Designing a minibinder for an HTH cro/C1-type domain

The surface covered by the binder lies on a small helix-turn-helix protein, an HTH cro/C1-type domain-containing protein. It is rich in arginine and lysine, with an exposed leucine and proline among the charges. An 84-residue helical minibinder lays its second and third helices across it. All structures and binding changes described here are computational predictions, not observations.

Target sequence: MLLGERIRELRAEHGVLQRQLAALLEIDTPMFSKIERGDRRAKRTQVIQLAEYFKIDKNELLTLWLADKVLDAVEDEDELKHDAIEVAQKKIG

Starting binder sequence: PSSVSKALKEEIINDVVSKASKLAEESGEGAGTKEFYMQAEEIQDNLIDKYAAGVSKADKDVIIDLIVRTVDRFAADLEAKLAQ

Modelled complex:
Amino acid sequence: MLLGERIRELRAEHGVLQRQLAALLEIDTPMFSKIERGDRRAKRTQVIQLAEYFKIDKNELLTLWLADKVLDAVEDEDELKHDAIEVAQKKIG
Amino acid sequence: PSSVSKALKEEIINDVVSKASKLAEESGEGAGTKEFYMQAEEIQDNLIDKYAAGVSKADKDVIIDLIVRTVDRFAADLEAKLAQ
């Protein structure tokens, strides 16, 4: 998952443990691990909290978080996923 | 619902403790440092990959909980020993 991979990179760069971010988000460490692995979806507010902690533009993380939602929506649509995304992209501009 | 057996849970716990204990031994004076805990998280991820491969979503949830809590308990026990 795109968001989780980015969070792992940021944690490595800053030398931060999963349990420290779990405490920041007021969740237990297993839940943070699941979010980072992409097995659970973070809440929008949690994504914003992480961006504030790492002092980065929240739109960087929110874009990845939204992209993960799009990818999940088409994950099992091997025949149609490219066409569906293309149609949606044209509509957006 | 999860179908993770008691026997499998015990196997997972033993595997986590074994690998974390080996890391602590190999780390020597570095045990309990940030680098040690970063390496312990790598063990955690590798064991999740090992035991959660091809399992149901419910079983994966239980396995992740077990592994992460076991690593956390090991870390807490280590910190308590180092504080004595």

Binder helix 2 faces target Arg8, Arg11, Gln18 and Arg37, along with loop residues Gly15 and Leu17. Helix 3 runs past target Asp28, Thr29, Pro30 and Lys34 to Asp39 and Arg40 in another loop. Replacements are always in the binder, and each variant is compared with the reference, the best design so far. Both chains have a Lys34, so watch which is meant.

1. Glu41→Asn shortens a helix 2 residue that forms a salt bridge with target Arg11, lies against Leu17 and Gln18, and hydrogen bonds to the Gln18 backbone. The replacement hurts predicted binding. Asn41 hydrogen bonds to target Arg11 and the Val16 backbone, but the binder shifts, and its Asp45 and Ile48 lose target Arg37. The new contacts apparently do not repay those losses.

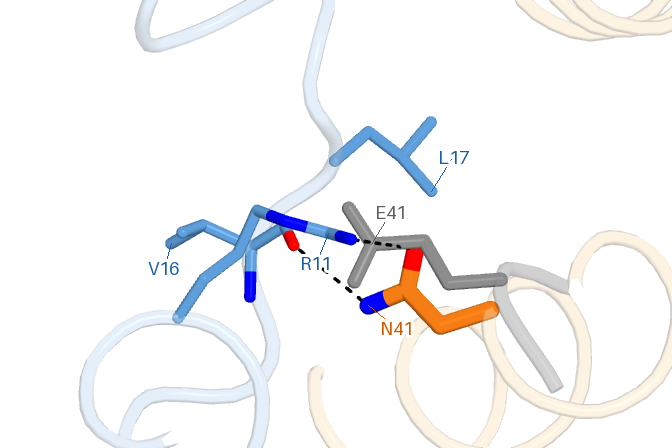
Glu41→Asn near target Arg11, Val16 and Leu17, with the old binder laid onto the new pose (old side chain gray, new orange, target residues blue). Throughout, dashed lines are the polar contacts of just the one model drawn; the text goes by what most predictions agree on, which may be fewer bonds.

2. Lys34→Leu removes a helix 2 side chain that hydrogen bonds to the backbone of target Gly15. Relative to the reference, predicted binding is about the same, and the reference stays. Leu34 rests against target Gly15 and Leu17, suggesting an even trade of a hydrogen bond for nonpolar contact.

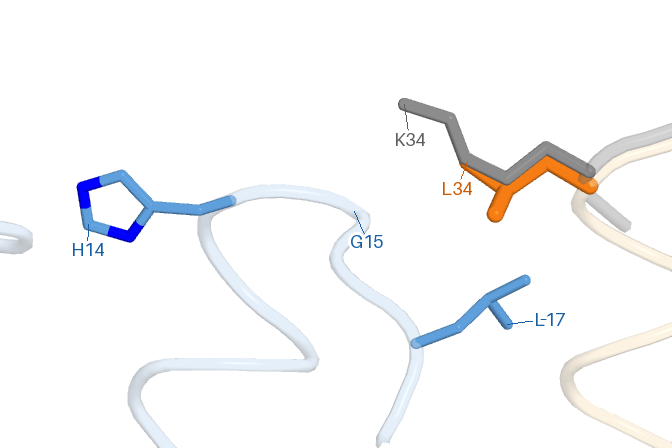
Lys34→Leu beside target His14, Gly15 and Leu17.

3. Asp45→Asn/Ile64→Asn alters a helix 2 acid paired with target Arg8 and Arg37, and a helix 3 residue lying against target Lys34. The modelled interaction suffers. Asn45 only grazes the arginines, while Asn64 keeps the lysine contact and hydrogen bonds to target Ser33 and the Pro30 backbone. Losing two salt bridges is a plausible cause, though the replacements are not separated.

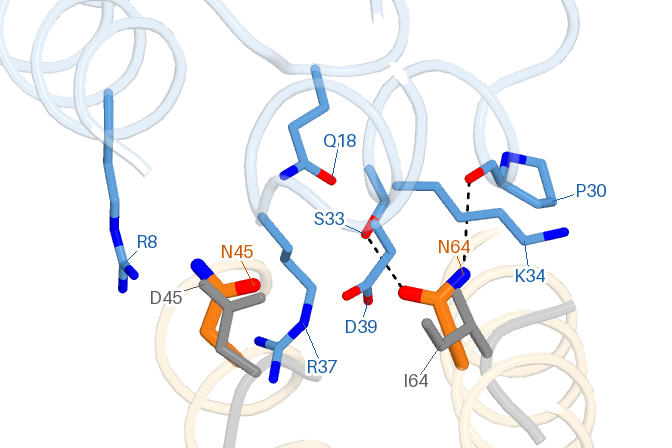
Asp45→Asn/Ile64→Asn with target Arg8, Gln18, Pro30, Ser33, Lys34, Arg37 and Asp39.

4. Ile48→Asp/Asp49→Tyr/Asp65→Met changes two helix 2 partners of target Arg37, one nonpolar and one charged, and a helix 3 residue touching target Pro30. Placed in the reference, they shift predicted binding sharply for the worse. The complex has no reliable arrangement, so new contacts cannot be read. Removing two acids and a nonpolar support may be too much for one added acid to offset.

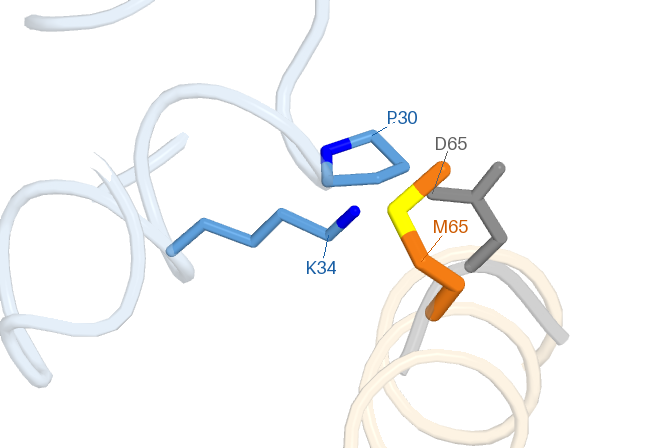
Asp65→Met near target Pro30 and Lys34.

5. Glu41→Met/Glu79→Ala replaces the partner of target Arg11 and a helix 3 acid that only brushes target Arg19. The pair neither helps nor hurts predicted binding appreciably and is not kept. The binder moves: Met41 lies against target Arg8, Arg11 and Ala12, binder Lys34 forms a salt bridge with target Glu13, and binder Tyr37 leaves target Leu17. This different fit may compensate for the lost Arg11 salt bridge.

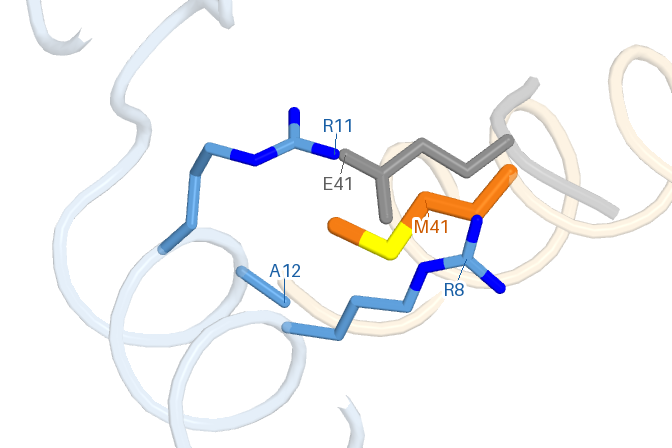
Glu41→Met with target Arg8, Arg11 and Ala12, the old binder laid onto the new pose.

6. Glu41→Pro again replaces the residue that touches target Arg11, Leu17 and Gln18. Relative to the reference, predicted binding deteriorates greatly. Pro41 retains only contact with Gln18, binder hydrogen bonds from Lys34 and Gln44 vanish, and binder Lys57 and Lys60 approach like charges on target Arg40 and Arg37. Proline lacks a backbone NH, so it may also strain the helix.

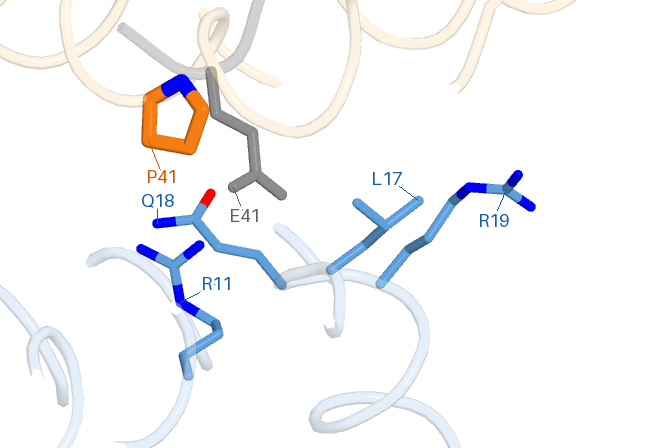
Glu41→Pro with target Arg11, Leu17, Gln18 and Arg19.

7. Glu41→Leu puts a branched hydrocarbon in place of the same acid opposite target Arg11. The modelled interaction suffers badly. Leu41 touches only target Gln18, and binder Lys34 loses its bond to target Gly15. Leucine suits helices, so helix strain is an unlikely explanation here. Notice that asparagine and methionine, which fare less badly, both keep some contact with Arg11.

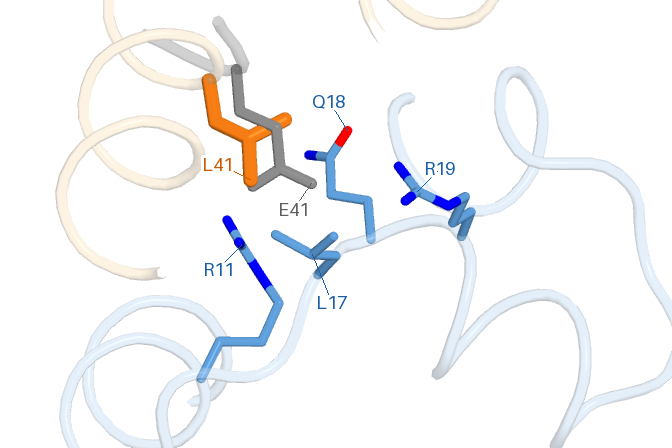
Glu41→Leu with target Arg11, Leu17, Gln18 and Arg19.

8. Tyr37→Ala/Glu41→Tyr/Asp65→Pro removes a helix 2 ring resting on target Leu17, the acid paired with target Arg11, and a neighbor of target Pro30. Together they shift predicted binding very unfavorably, and the binder finds no dependable placement. Lost contacts on helix 2 and a proline within helix 3 could each contribute.

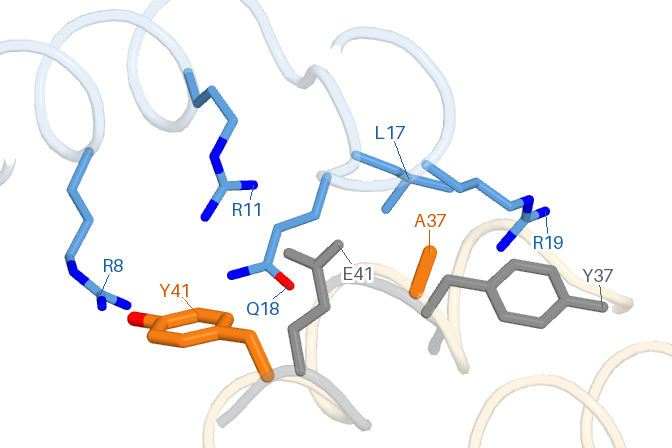
Tyr37→Ala/Glu41→Tyr with target Arg8, Arg11, Leu17, Gln18 and Arg19, the variant laid onto the earlier pose.

9. Lys34→Glu/Ile64→Phe reverses the charge beside target Gly15 and enlarges the residue against target Lys34. This hurts predicted binding severely, leaving the docking uncertain. Glutamate cannot donate lysine's hydrogen bond, and the ring may fit poorly, but neither can be singled out.

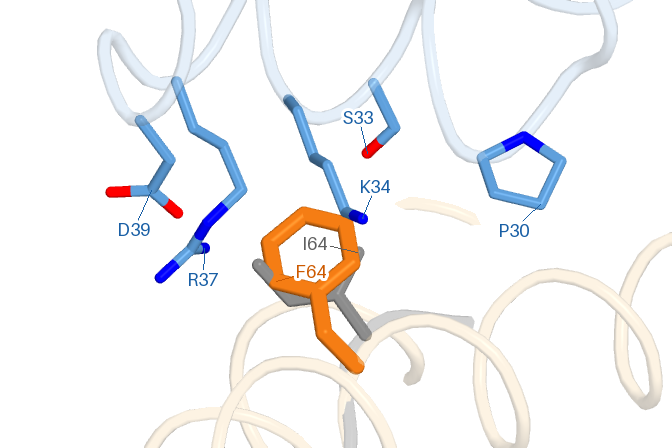
Ile64→Phe with target Pro30, Ser33, Lys34, Arg37 and Asp39.

10. Ile48→Ala/Asp72→Asn trims the side chain against target Arg37 and neutralizes a helix 3 acid at the edge of target Thr29. Relative to the reference, predicted binding deteriorates. Ala48 still reaches Arg37 and Asn72 remains marginal, while binder Lys60 loses its packing against target Asp39. Alanine presumably covers less of the arginine, although the pair is not separated.

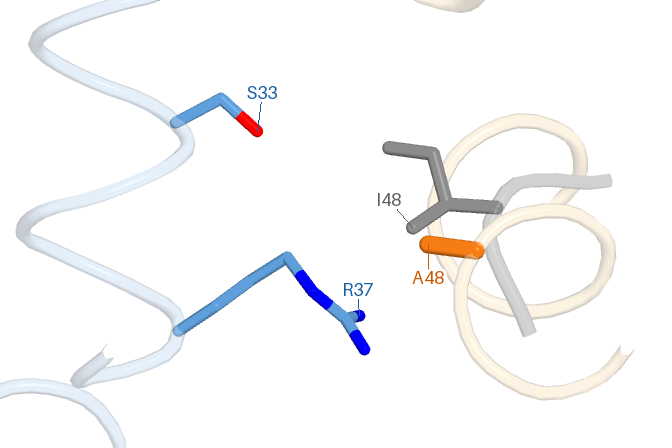
Ile48→Ala beside target Ser33 and Arg37.

11. Ile64→Val/Asp65→Leu changes adjacent helix 3 residues that touch target Lys34 and Pro30, respectively. The modelled interaction suffers heavily, and no trustworthy complex emerges. Like variants 4 and 8, this one puts a nonpolar residue at 65. That suggests a need for polarity near the target lysine, but all three carry other replacements.

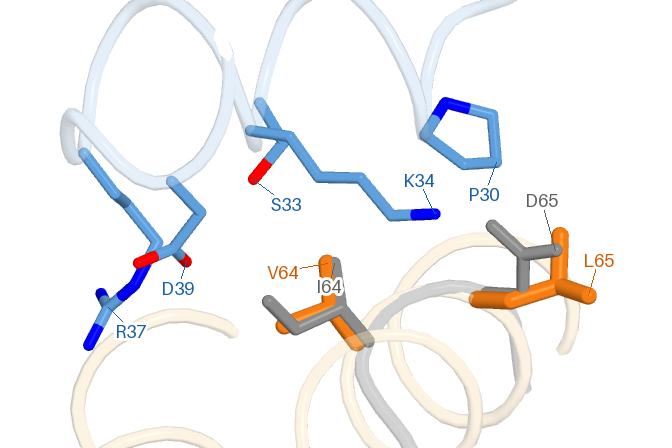
Ile64→Val/Asp65→Leu with target Pro30, Ser33, Lys34, Arg37 and Asp39.

12. Arg69→Asn shortens a helix 3 residue that forms a salt bridge with target Asp28 and leans on Pro30. Placed in the reference, it shifts predicted binding favorably, and the variant becomes the new reference. Asn69 loses the salt bridge and hardly reaches Pro30, so its contacts do not explain the gain. Removing a positive charge near a basic surface is one possible reason.

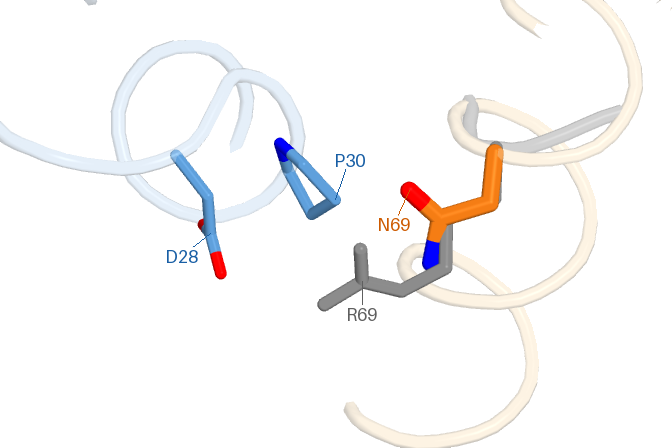
Arg69→Asn near target Asp28 and Pro30.

13. Lys34→Leu/Asp72→Gln replaces the lysine that touches and hydrogen bonds to target Gly15, and an aspartate that now hydrogen bonds to target Thr29. The pair helps predicted binding, and both are carried forward. Leu34 covers target Gly15 and Leu17, and the longer Gln72 lies against Thr29. Since Leu34 alone is neutral in variant 2, the gain may come from Gln72, the combination or the changed background.

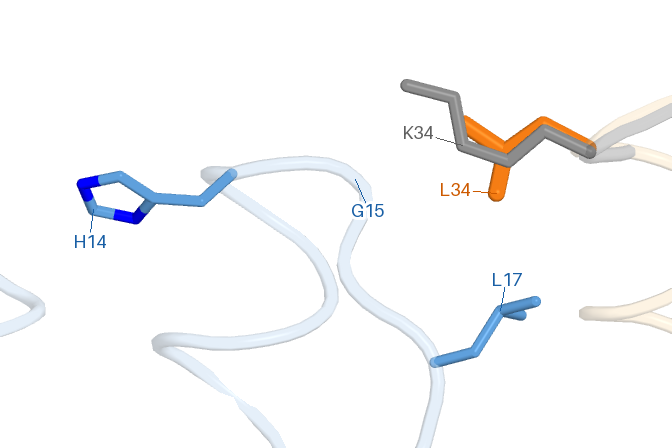
Lys34→Leu with target His14, Gly15 and Leu17.

14. Ala20→Leu/Arg73→Lys/Ala75→Tyr changes one residue in helix 1 and two in helix 3, none in steady contact with the target. Relative to the reference, predicted binding improves, and all three are kept. Only Tyr75 reaches the target, just skimming Arg19. The contacts offer little explanation, and an effect on the binder's own fold remains a conjecture.

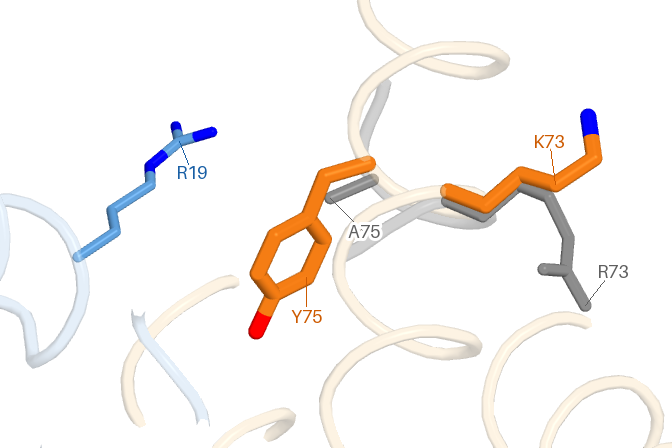
Ala75→Tyr and Arg73→Lys, with target Arg19.

15. Tyr37→Met/Asn69→Val/Glu79→Ala changes a ring now lying on target Leu17 and Arg19, a marginal neighbor of target Pro30, and an acid that now forms a salt bridge with Arg19. The modelled interaction suffers. Met37 and Val69 keep similar contacts, but Ala79 loses the target and binder Gln72 leaves target Thr29. The missing salt bridge is a likely contributor, since Glu79 has a partner to lose here that it scarcely touches in variant 5.

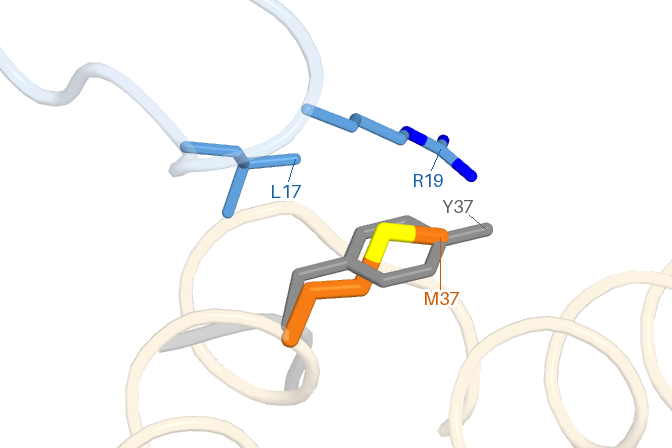
Tyr37→Met against target Leu17 and Arg19.

16. Glu79→Leu changes only the acid paired with target Arg19. Placed in the reference, it shifts predicted binding strongly for the worse. Leu79 makes no lasting target contact, which supports the inference that this salt bridge now matters. The contacts do not show why the loss exceeds that of the alanine-containing variant 15.

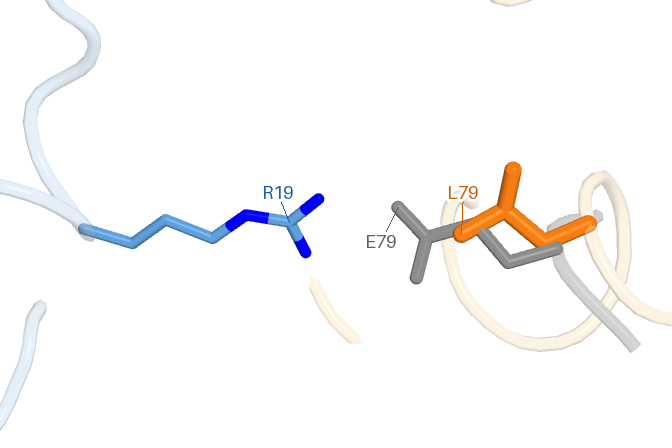
Glu79→Leu opposite target Arg19.

17. Asp65→Asn neutralizes an acid that, in this reference, forms a salt bridge with target Lys34. The replacement makes little difference to predicted binding and is not adopted. Asn65 hydrogen bonds to the same lysine, so a polar partner seems sufficient, perhaps because binder Asp61 already supplies a nearby charge.

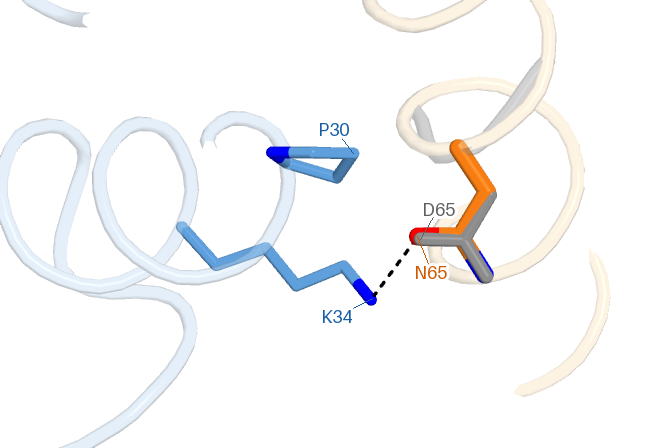
Asp65→Asn with target Pro30 and Lys34.

18. Leu34→Met/Ile48→Leu/Ile64→Leu reshapes three nonpolar residues, touching target Gly15 and Leu17, Arg37, and Lys34, respectively. Relative to the reference, predicted binding deteriorates. Met34 loses Gly15, Leu48 stays on Arg37, and Leu64 adds target Pro30. Side-chain shape appears to matter even when the chemistry is conserved, though we cannot say at which position.

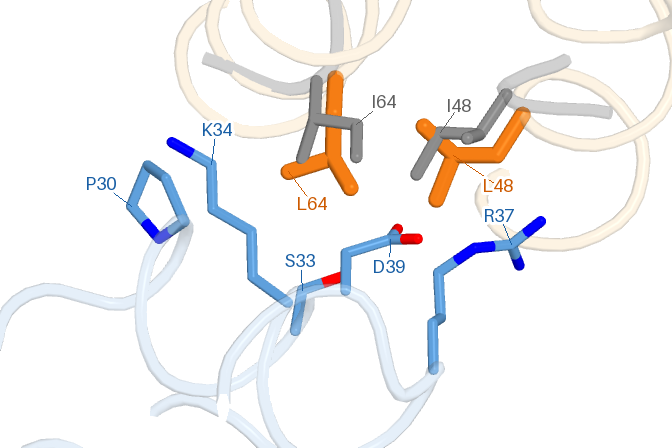
Ile48→Leu/Ile64→Leu with target Pro30, Ser33, Lys34, Arg37 and Asp39.

19. Ile64→Tyr/Gln72→Glu enlarges the residue against target Lys34 and adds a charge beside target Thr29. The modelled interaction suffers. Yet Tyr64 touches target Ser33, Lys34, Arg37 and Asp39, hydrogen bonding to the last two, and Glu72 adds a hydrogen bond to Thr29. These contacts do not explain the loss, although stripping water from polar groups can cost more than new bonds return.

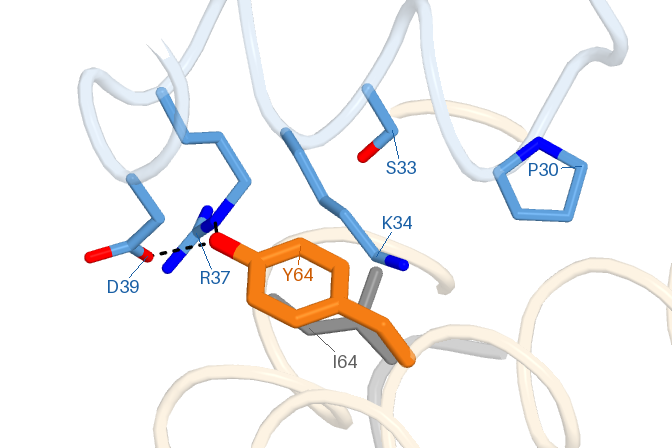
Ile64→Tyr with target Pro30, Ser33, Lys34, Arg37 and Asp39.

The best design overall is variant 14, which carries Ala20→Leu/Lys34→Leu/Arg69→Asn/Asp72→Gln/Arg73→Lys/Ala75→Tyr. Its predicted binding is far better than that of the starting design, and its interface is modelled with confidence.

Final binder sequence: PSSVSKALKEEIINDVVSKLSKLAEESGEGAGTLEFYMQAEEIQDNLIDKYAAGVSKADKDVIIDLIVNTVQKFYADLEAKLAQ

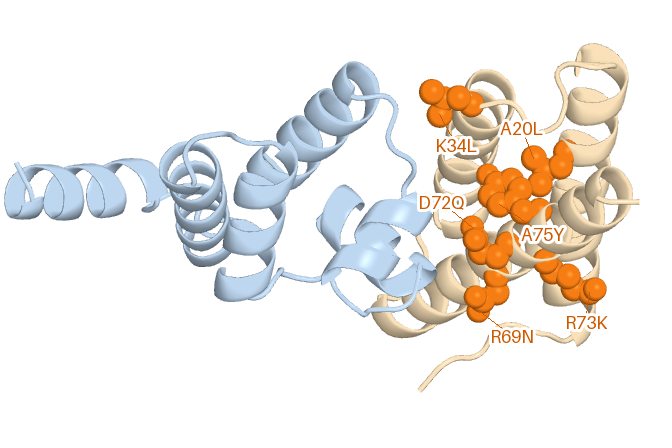
The final complex, with the target pale blue, the binder pale orange and side chains that differ from the start as orange spheres.

The predictions favor a binder that meets this target's positive charges with well-placed acids. Binder Glu41 pairs with target Arg11, Asp45 with Arg8 and Arg37, Asp49 with Arg37, Asp61 with Lys34 and Arg40, and Glu79 with Arg19. Single replacements support Glu41 and Glu79 most directly. Position 65 accepts either aspartate or asparagine. Binder Lys60 pairs with target Asp39 and Gln44 hydrogen bonds to target Gln18, but neither is tested.

Between the charges, the favored design sets Leu34 and Tyr37 over target Leu17, Ile48 against Arg37, Ile64 against the target lysine, and Val68 and Gln72 by Thr29. Every variant that replaces either isoleucine loses predicted binding, though always alongside other replacements. At binder position 69, small neutral asparagine is preferred to arginine.

The predictions argue against leucine, proline or asparagine at 41, against leucine at 79 and, less directly, against nonpolar residues at 65. They also caution against choosing a side chain merely because it makes more contacts.